# Reshaping a minibinder against a Rhodococcus chemotaxis protein

The target was a methyl-accepting chemotaxis protein from Rhodococcus, possibly a single domain of it: MRGGVEGDFGRAAQQIGSAAVSAQLSLQVFADGRNTTAATDTALSDMLEEVDQAVSATADREVDTPDQGTLRAEVLQAANTVTGQIIRGRDIVAGVGEQTELTAVAAELGRTGTELLDLGDRLEAAG

The starting design was a minibinder of 73 residues: MLSAEEIIELIMEHAKLKKINDEEFEAKKEELIKKLKEAGDDPETIKQVIHLFKYIQKNGDPPLKRLYEQLMQ

Modelled complex:
């Protein structure tokens, strides 16, 4: 496993990406009628907690170079995007907003999550 | 194409073997790819599933595990 600042941001990106793809799956399961509103809300809230952990780890990580500062900002921005997507999905599940948006929100989560998992793999370099 | 529930089951059943050696990991990865291809899932879905499987095997993923447990109760 790769250490150092870039490695830490890679692990955070992977954590956020995993939460995003898991949220996509949660929304798809709900849309398929296989889980209740309450259970889906709980699952999505768990995924937000994963994102929050990665945010804390990323925000608290001191950097030594401007490039590392840029990378920290990119991971935090991606976390903010994923957080917003999960909250929107959770609102739709709870009946706030348009059910027709659910497929699009799930697709956005999958795309963003896969990009973050890819980023994390590149930053770890030791695959 | 597998449903979302089937994908979750597939990932979690394969990822349950924490602390497996590299040989076992690669065999499970190959098995996942084969099952997804046989189901007719497209390459982008297969890539997504394999990335998530790798992450979960390496780190664990409490949110997906809890979702899986909800579906399996």
């Amino acid at each position: 496993m790769r250490g150092g600042v870039e490695g830490d941001f890679g692990r955070a990106a992977q954590q956020i990406g995993s939460a995003a793809v898991s949220a996509q799956l949660s929304l798809q399961v709900f849309a398929d009628g296989r889980n209740t509103t309450a259970a889906t809300d709980t699952a999505l809230s768990d995924m937000l907690e994963e994102v929050d952990q990665a945010v804390s780890a990323t925000a608290d990580r001191e950097v030594d170079t401007p490039d590392q500062g840029t990378l920290r900002a990119e991971v935090l921005q991606a976390a903010n995007t994923v957080t917003g997507q999960i909250i929107r999905g959770r609102d739709i599940v709870a009946g706030v907003g348009e059910q027709t948006e659910l497929t699009a929100v799930a697709a956005e989560l999958g795309r963003t999550g896969t990009e973050l998992l890819d980023l994390g793999d590149r930053l770890e370099a030791a695959g | 194409m597998l449903s979302a529930e089937e994908i979750i089951e597939l990932i979690m059943e394969h990822a349950k073997l924490k602390k497996i050696n590299d040989e076992e990991f690669e065999a499970k990865k190959e098995e996942l790819i084969k099952k997804l291809k046989e189901a007719g899932d497209d390459p982008e879905t297969i890539k997504q599933v394999i990335h998530l499987f790798k992450y979960i095997q390496k780190n664990g993923d409490p949110p997906l595990k809890r979702l899986y447990e909800q579906l399996m109760q």

The site was mostly helical. The binder's helix 1 lay against target Leu25, Gln28 and Val29, and its helix 4 reached target Asp46, Met47 and Glu50. Binder helix 3 ran along the target from Gln14 to Gln24 and across a largely acidic stretch from Thr114 to Glu124.

All structures and outcomes here were computed by predicting each complex and scoring its interface, and none was measured. Each design made one swap in the binder and was compared with the running best.

## Helix 3 and the target's acidic stretch

The first swap, Lys58→Arg, replaced a lysine that formed a salt bridge with target Glu124. The design scored level with the start, which remained the running best. Arginine lost that bridge and only brushed target Gln14 and Asp121, suggesting that the original charge pair had contributed little.

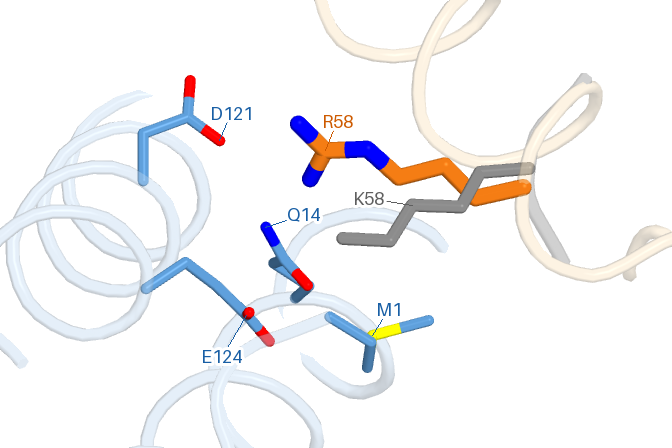
Lys58→Arg, with the old side chain in gray, the new one in orange, and target Met1, Gln14, Asp121 and Glu124 in blue. Only one of the repeated predictions is pictured each time, with dashes for its possible hydrogen bonds; the text goes by what most predictions agree on, which may be fewer bonds.

Val49→Ala trimmed a helix 3 residue that had no lasting contact with the target. The swap was predicted to boost binding, and this design became the running best. Alanine made no lasting contact either, while binder Ile7 lost its packing against target Leu25 and binder Pro63 lost its packing against target Asp46. The contacts did not explain the gain, though alanine generally suits a helix better than valine does.

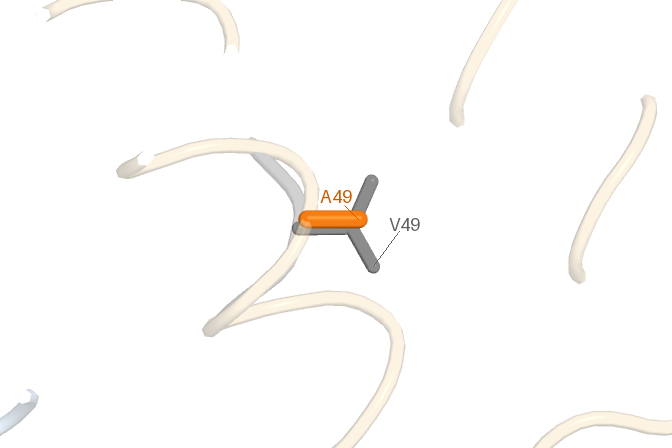
Val49→Ala, with no target residue near enough to draw.

His51→Tyr changed a residue that rested on target Leu117 and Asp118 and hydrogen-bonded to the latter. This design was superior by the score, so Tyr51 was carried forward with Ala49. Tyrosine kept those contacts and added both packing and a hydrogen bond with target Asp121. Its larger ring probably covered more of the target helix while placing a hydroxyl donor among the carboxylates.

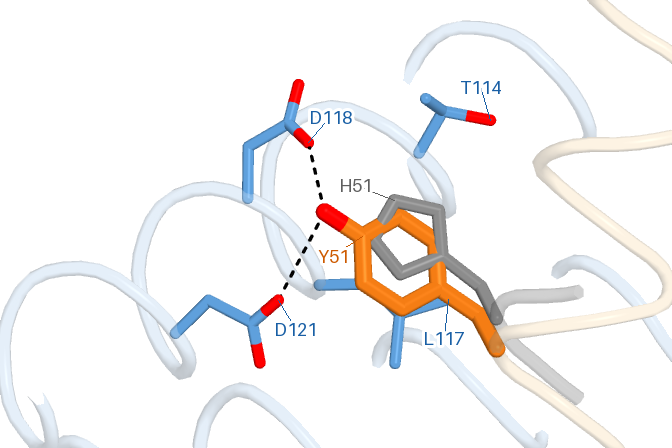
His51→Tyr beside target Thr114, Leu117, Asp118 and Asp121.

Lys47→Glu reversed the charge of a side chain that lay against target Thr114 and formed a salt bridge with target Asp118. The design scored far below the running best. Glutamate held no steady contact, and neighbouring binder Gln48 lost its packing against target Val21 and its hydrogen bond to target Thr114. Losing the lysine's fit was the likely cause, perhaps compounded by repulsion from the acidic surface.

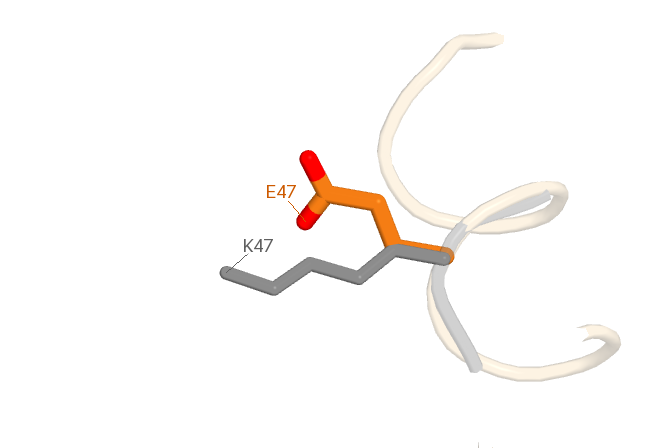
Lys47→Glu, with the old binder laid onto the new pose and no target residue near enough to draw.

Lys47→Leu put a hydrophobic residue in place of the same lysine, with its contacts to target Thr114 and Asp118. It was predicted to diminish binding greatly, and lysine stayed. Leucine only grazed Thr114 and could not pair with Asp118. Since a neutral residue also fared badly, repulsion alone seemed unlikely to account for this position's sensitivity.

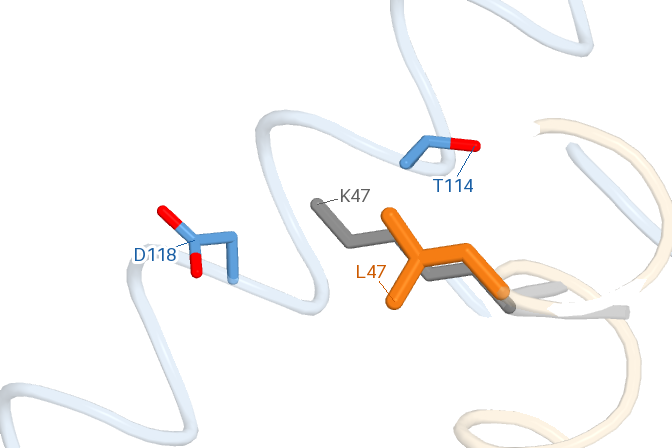
Lys47→Leu with target Thr114 and Asp118.

Near the start of helix 3, Glu44→Gly removed a side chain that hydrogen-bonded to target Thr114 in the running best. The result was far inferior by the score and was set aside. Glycine had no stable contact with the target. The missing bond may have mattered, as may the loss of glutamate's support for the helix, since a negative charge is favorable in a helix's first turn.

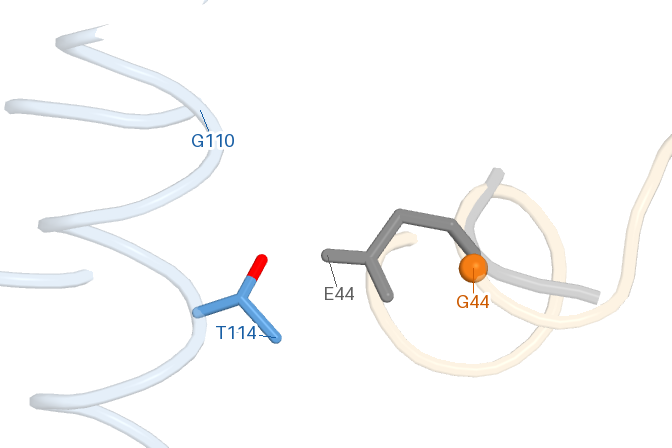
Glu44→Gly near target Gly110 and Thr114.

## Around the two ends of helix 3

Asp61→Phe altered the loop between helices 3 and 4, where the aspartate had no persistent target contact in the running best. The new design scored above it and took its place, adding Phe61 to Ala49 and Tyr51. The ring settled against target Ser18, Ala19 and Glu50. Elsewhere, binder Ile7 regained target Leu25, and binder Leu64 lost its contact with target Ser22. The small serine and alanine side chains probably left room for a ring to bury surface that aspartate had left uncovered.

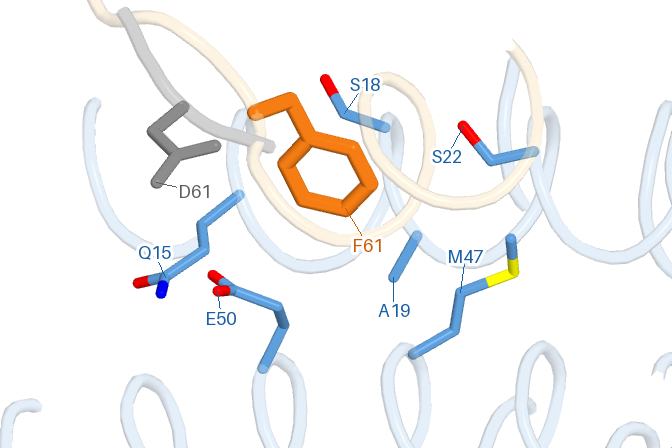
Asp61→Phe among target Gln15, Ser18, Ala19, Ser22, Met47 and Glu50.

Glu44→Met revisited the glutamate, which by now only skimmed target Thr114. Predicted binding diminished sharply, and the swap was dropped. Methionine did pack against Thr114, and binder Lys58 gained a salt bridge with target Glu124, so the contacts did not account for the loss. Together with the glycine result, this suggested a role for glutamate beyond direct contact, perhaps in steadying the start of the helix.

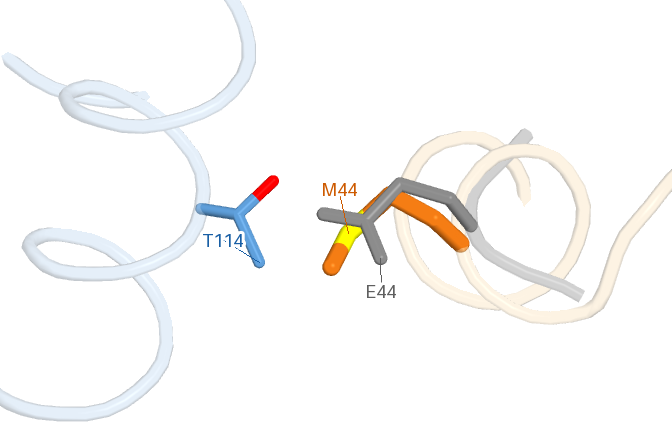
Glu44→Met next to target Thr114.

## The N-terminus and helix 4

Ser3→Thr added a methyl group to a residue in the binder's opening loop that lightly touched target Asp32. The score was essentially unchanged, and serine was retained. Threonine made the same glancing contact, probably too peripheral for such a small change to matter.

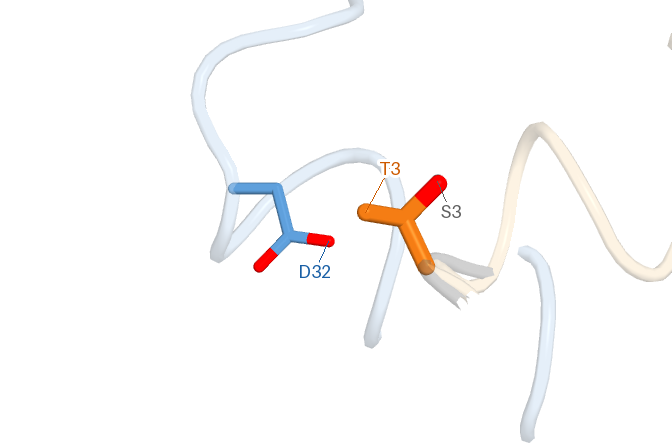
Ser3→Thr near target Asp32.

In helix 4, Pro63→Met replaced a proline nestled against target Asp46, Met47 and Glu50. This design scored below the running best and was not kept. Methionine touched the same residues, while binder Phe61 picked up target Ser22 and binder Ile7 lost target Leu25. The local contacts gave no clear explanation, but proline's rigid ring may have held the start of the helix in a way that a flexible chain could not.

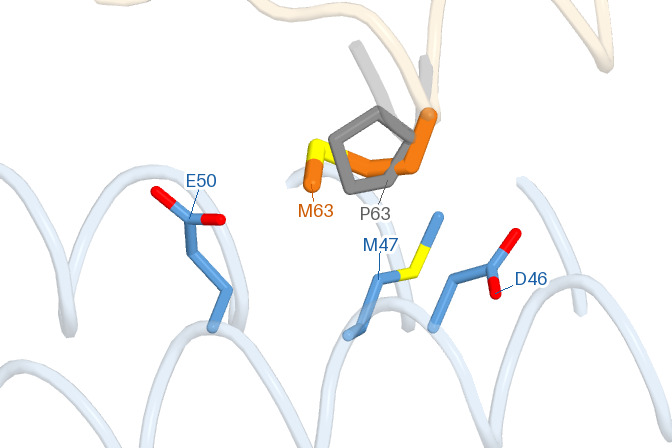
Pro63→Met with target Asp46, Met47 and Glu50.

## Helix 3 opposite target Thr114

Lys47→Arg exchanged one positive side chain for another, where lysine lay along target Thr114 and paired with target Asp118. By the score it was far inferior, so lysine stayed again. The binder could not be placed reliably on the target, which left arginine's contacts unknown. With glutamate, leucine and arginine all disfavored, the position appeared to need lysine's slender shape as well as its charge.

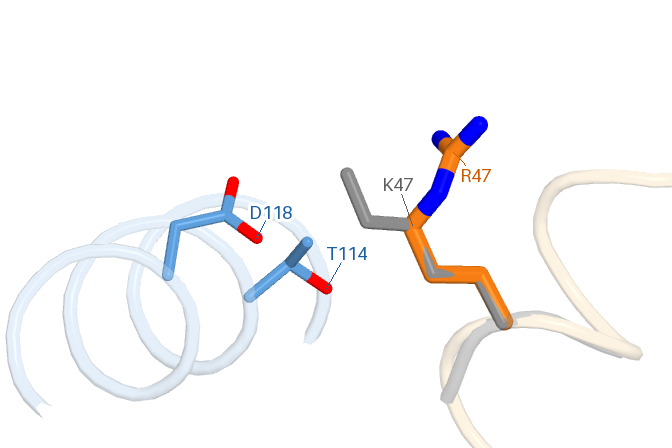
Lys47→Arg, with the variant laid onto the earlier design's pose beside target Thr114 and Asp118.

Gln48→His changed a residue that packed against target Val21 and hydrogen-bonded to target Thr114 and the backbone of target Gly110. The swap was predicted to diminish binding severely and was discarded. No trustworthy arrangement of the complex emerged, so any explanation was tentative. Glutamine had spanned two target helices, and a stiffer ring may have been unable to put its polar atoms in the same places.

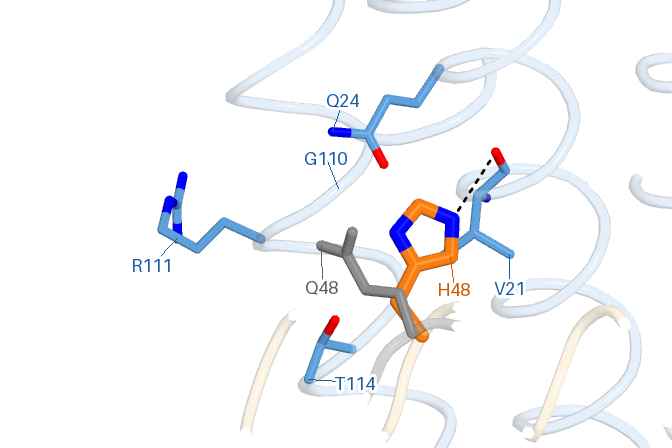
Gln48→His with target Val21, Gln24, Gly110, Arg111 and Thr114.

Ile50→Leu moved the branch point of a side chain that had no regular contact with the target. The design scored on a par with the running best, which stood. Leucine also stayed clear of the target, and the binder presumably accommodated either hydrophobic shape.

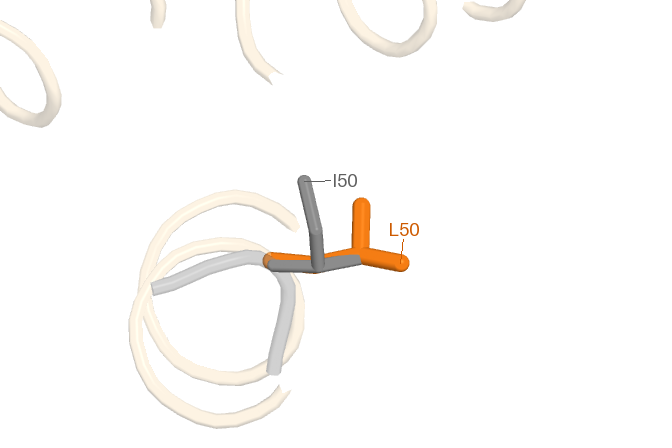
Ile50→Leu, with no target residue close enough to show.

## Helix 1 and the binder's loops

Ala4→Glu introduced a longer, charged side chain where alanine sat against target Gln28 and Val29. It scored far below the running best, and alanine was kept. The prediction left the binder's position uncertain, so no new contacts could be read. Plausibly, a space suited to a methyl group could neither fit glutamate nor keep its charge exposed to water.

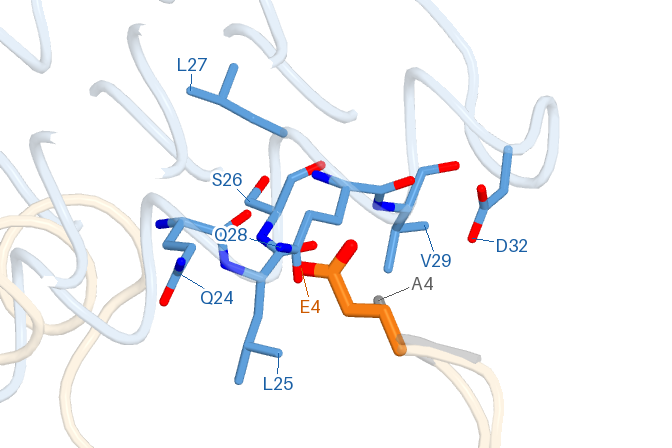
Ala4→Glu, with the variant laid onto the earlier design's pose near target Gln24, Leu25, Gln28, Val29 and Asp32.

Next door, Glu5→Ala removed the partner in a salt bridge with target Arg34. Predicted binding held about steady, and the running best did not change. Alanine made only faint contact with target Val29 and Arg34, while binder Leu71 gained packing against that arginine. Either the bridge was worth little, as is common for exposed charge pairs, or the new packing offset its loss.

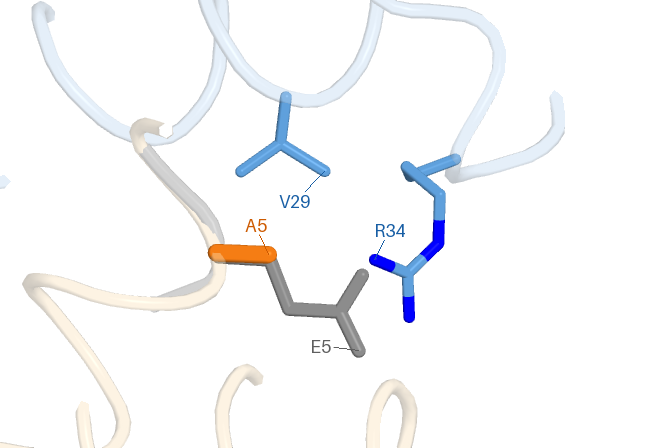
Glu5→Ala beside target Val29 and Arg34.

Asp42→Ser took a negative charge out of the loop before helix 3, at a position with no sustained target contact. The two designs scored alike, so aspartate remained. Serine did not engage the target either, and the loop seemed to tolerate both small polar residues.

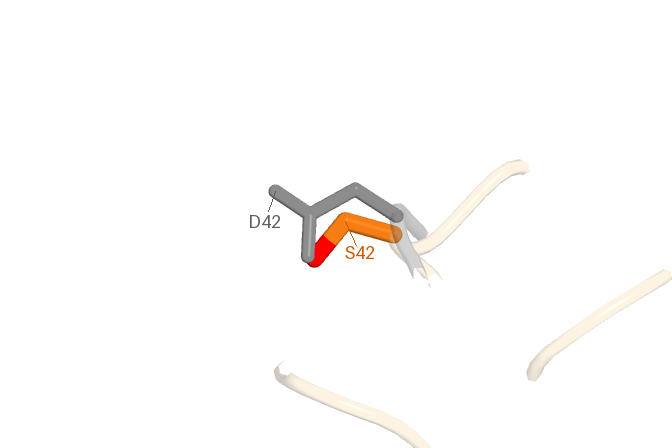
Asp42→Ser, with no target residue within drawing range.

Lys16→Leu made a charged loop residue hydrophobic, again where the old side chain had no steady partner on the target. The design was neither superior nor inferior by the score and was not adopted. Leucine found no partner either, probably because this loop lay too far from the site.

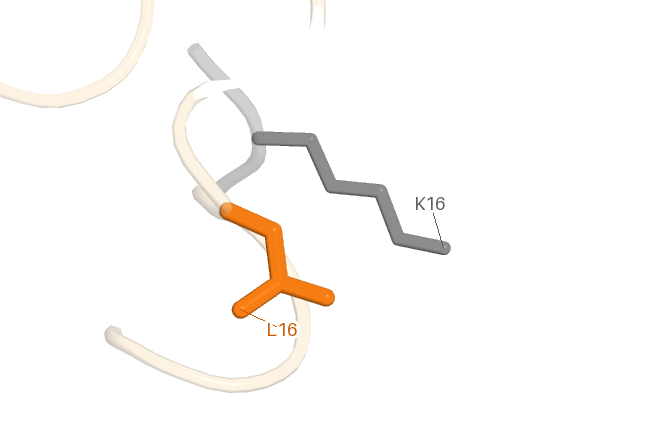
Lys16→Leu, with no target residue nearby to show.

## The whole interface

The overall best design combined Val49→Ala, His51→Tyr and Asp61→Phe. It scored far above the start, and its interface was predicted with confidence.

Its sequence was: MLSAEEIIELIMEHAKLKKINDEEFEAKKEELIKKLKEAGDDPETIKQAIYLFKYIQKNGFPPLKRLYEQLMQ

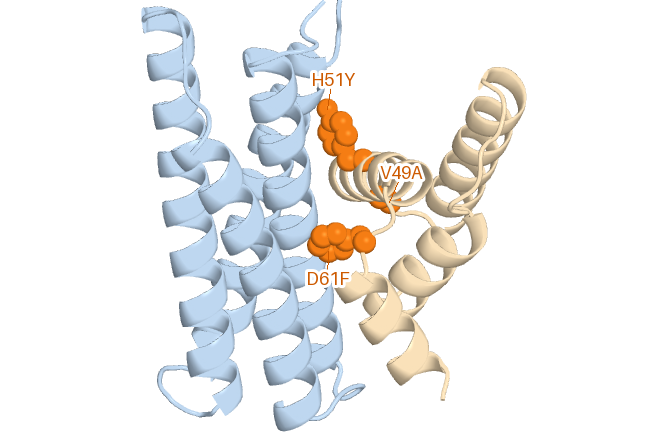
The whole final complex, with the target in pale blue, the binder in pale orange and the side chains that differ from the start as orange spheres.

The predictions favored a binder anchored through helix 3. They called for lysine at position 47 to pair with target Asp118, and glutamine at 48 to link target Val21, Gly110 and Thr114. They preferred tyrosine at 51, lying over target Leu117, Asp118 and Asp121 and keeping a hydrogen bond to Asp118. Glutamate at 44 and alanine at 49 were also favored, for reasons the contacts did not reveal.

On either side, the predictions favored close packing: a phenylalanine ring at binder position 61 over target Ser18 and Ala19, proline at 63 against target Met47 and its acidic neighbours, and a small alanine at 4 against target Gln28 and Val29. Binder Ile7, Ile8, Leu52, Tyr55, Leu67 and Leu71 supplied further packing, and binder Lys54 and Arg66 formed salt bridges, though none of these was varied.

The swaps tried at binder positions 3, 5, 16, 42, 50 and 58 made little difference, even when they broke a salt bridge. What the predictions disfavored was a long acidic side chain at 4, methionine at 63, and every replacement tried at 44, 47 and 48, including one as conservative as arginine for lysine.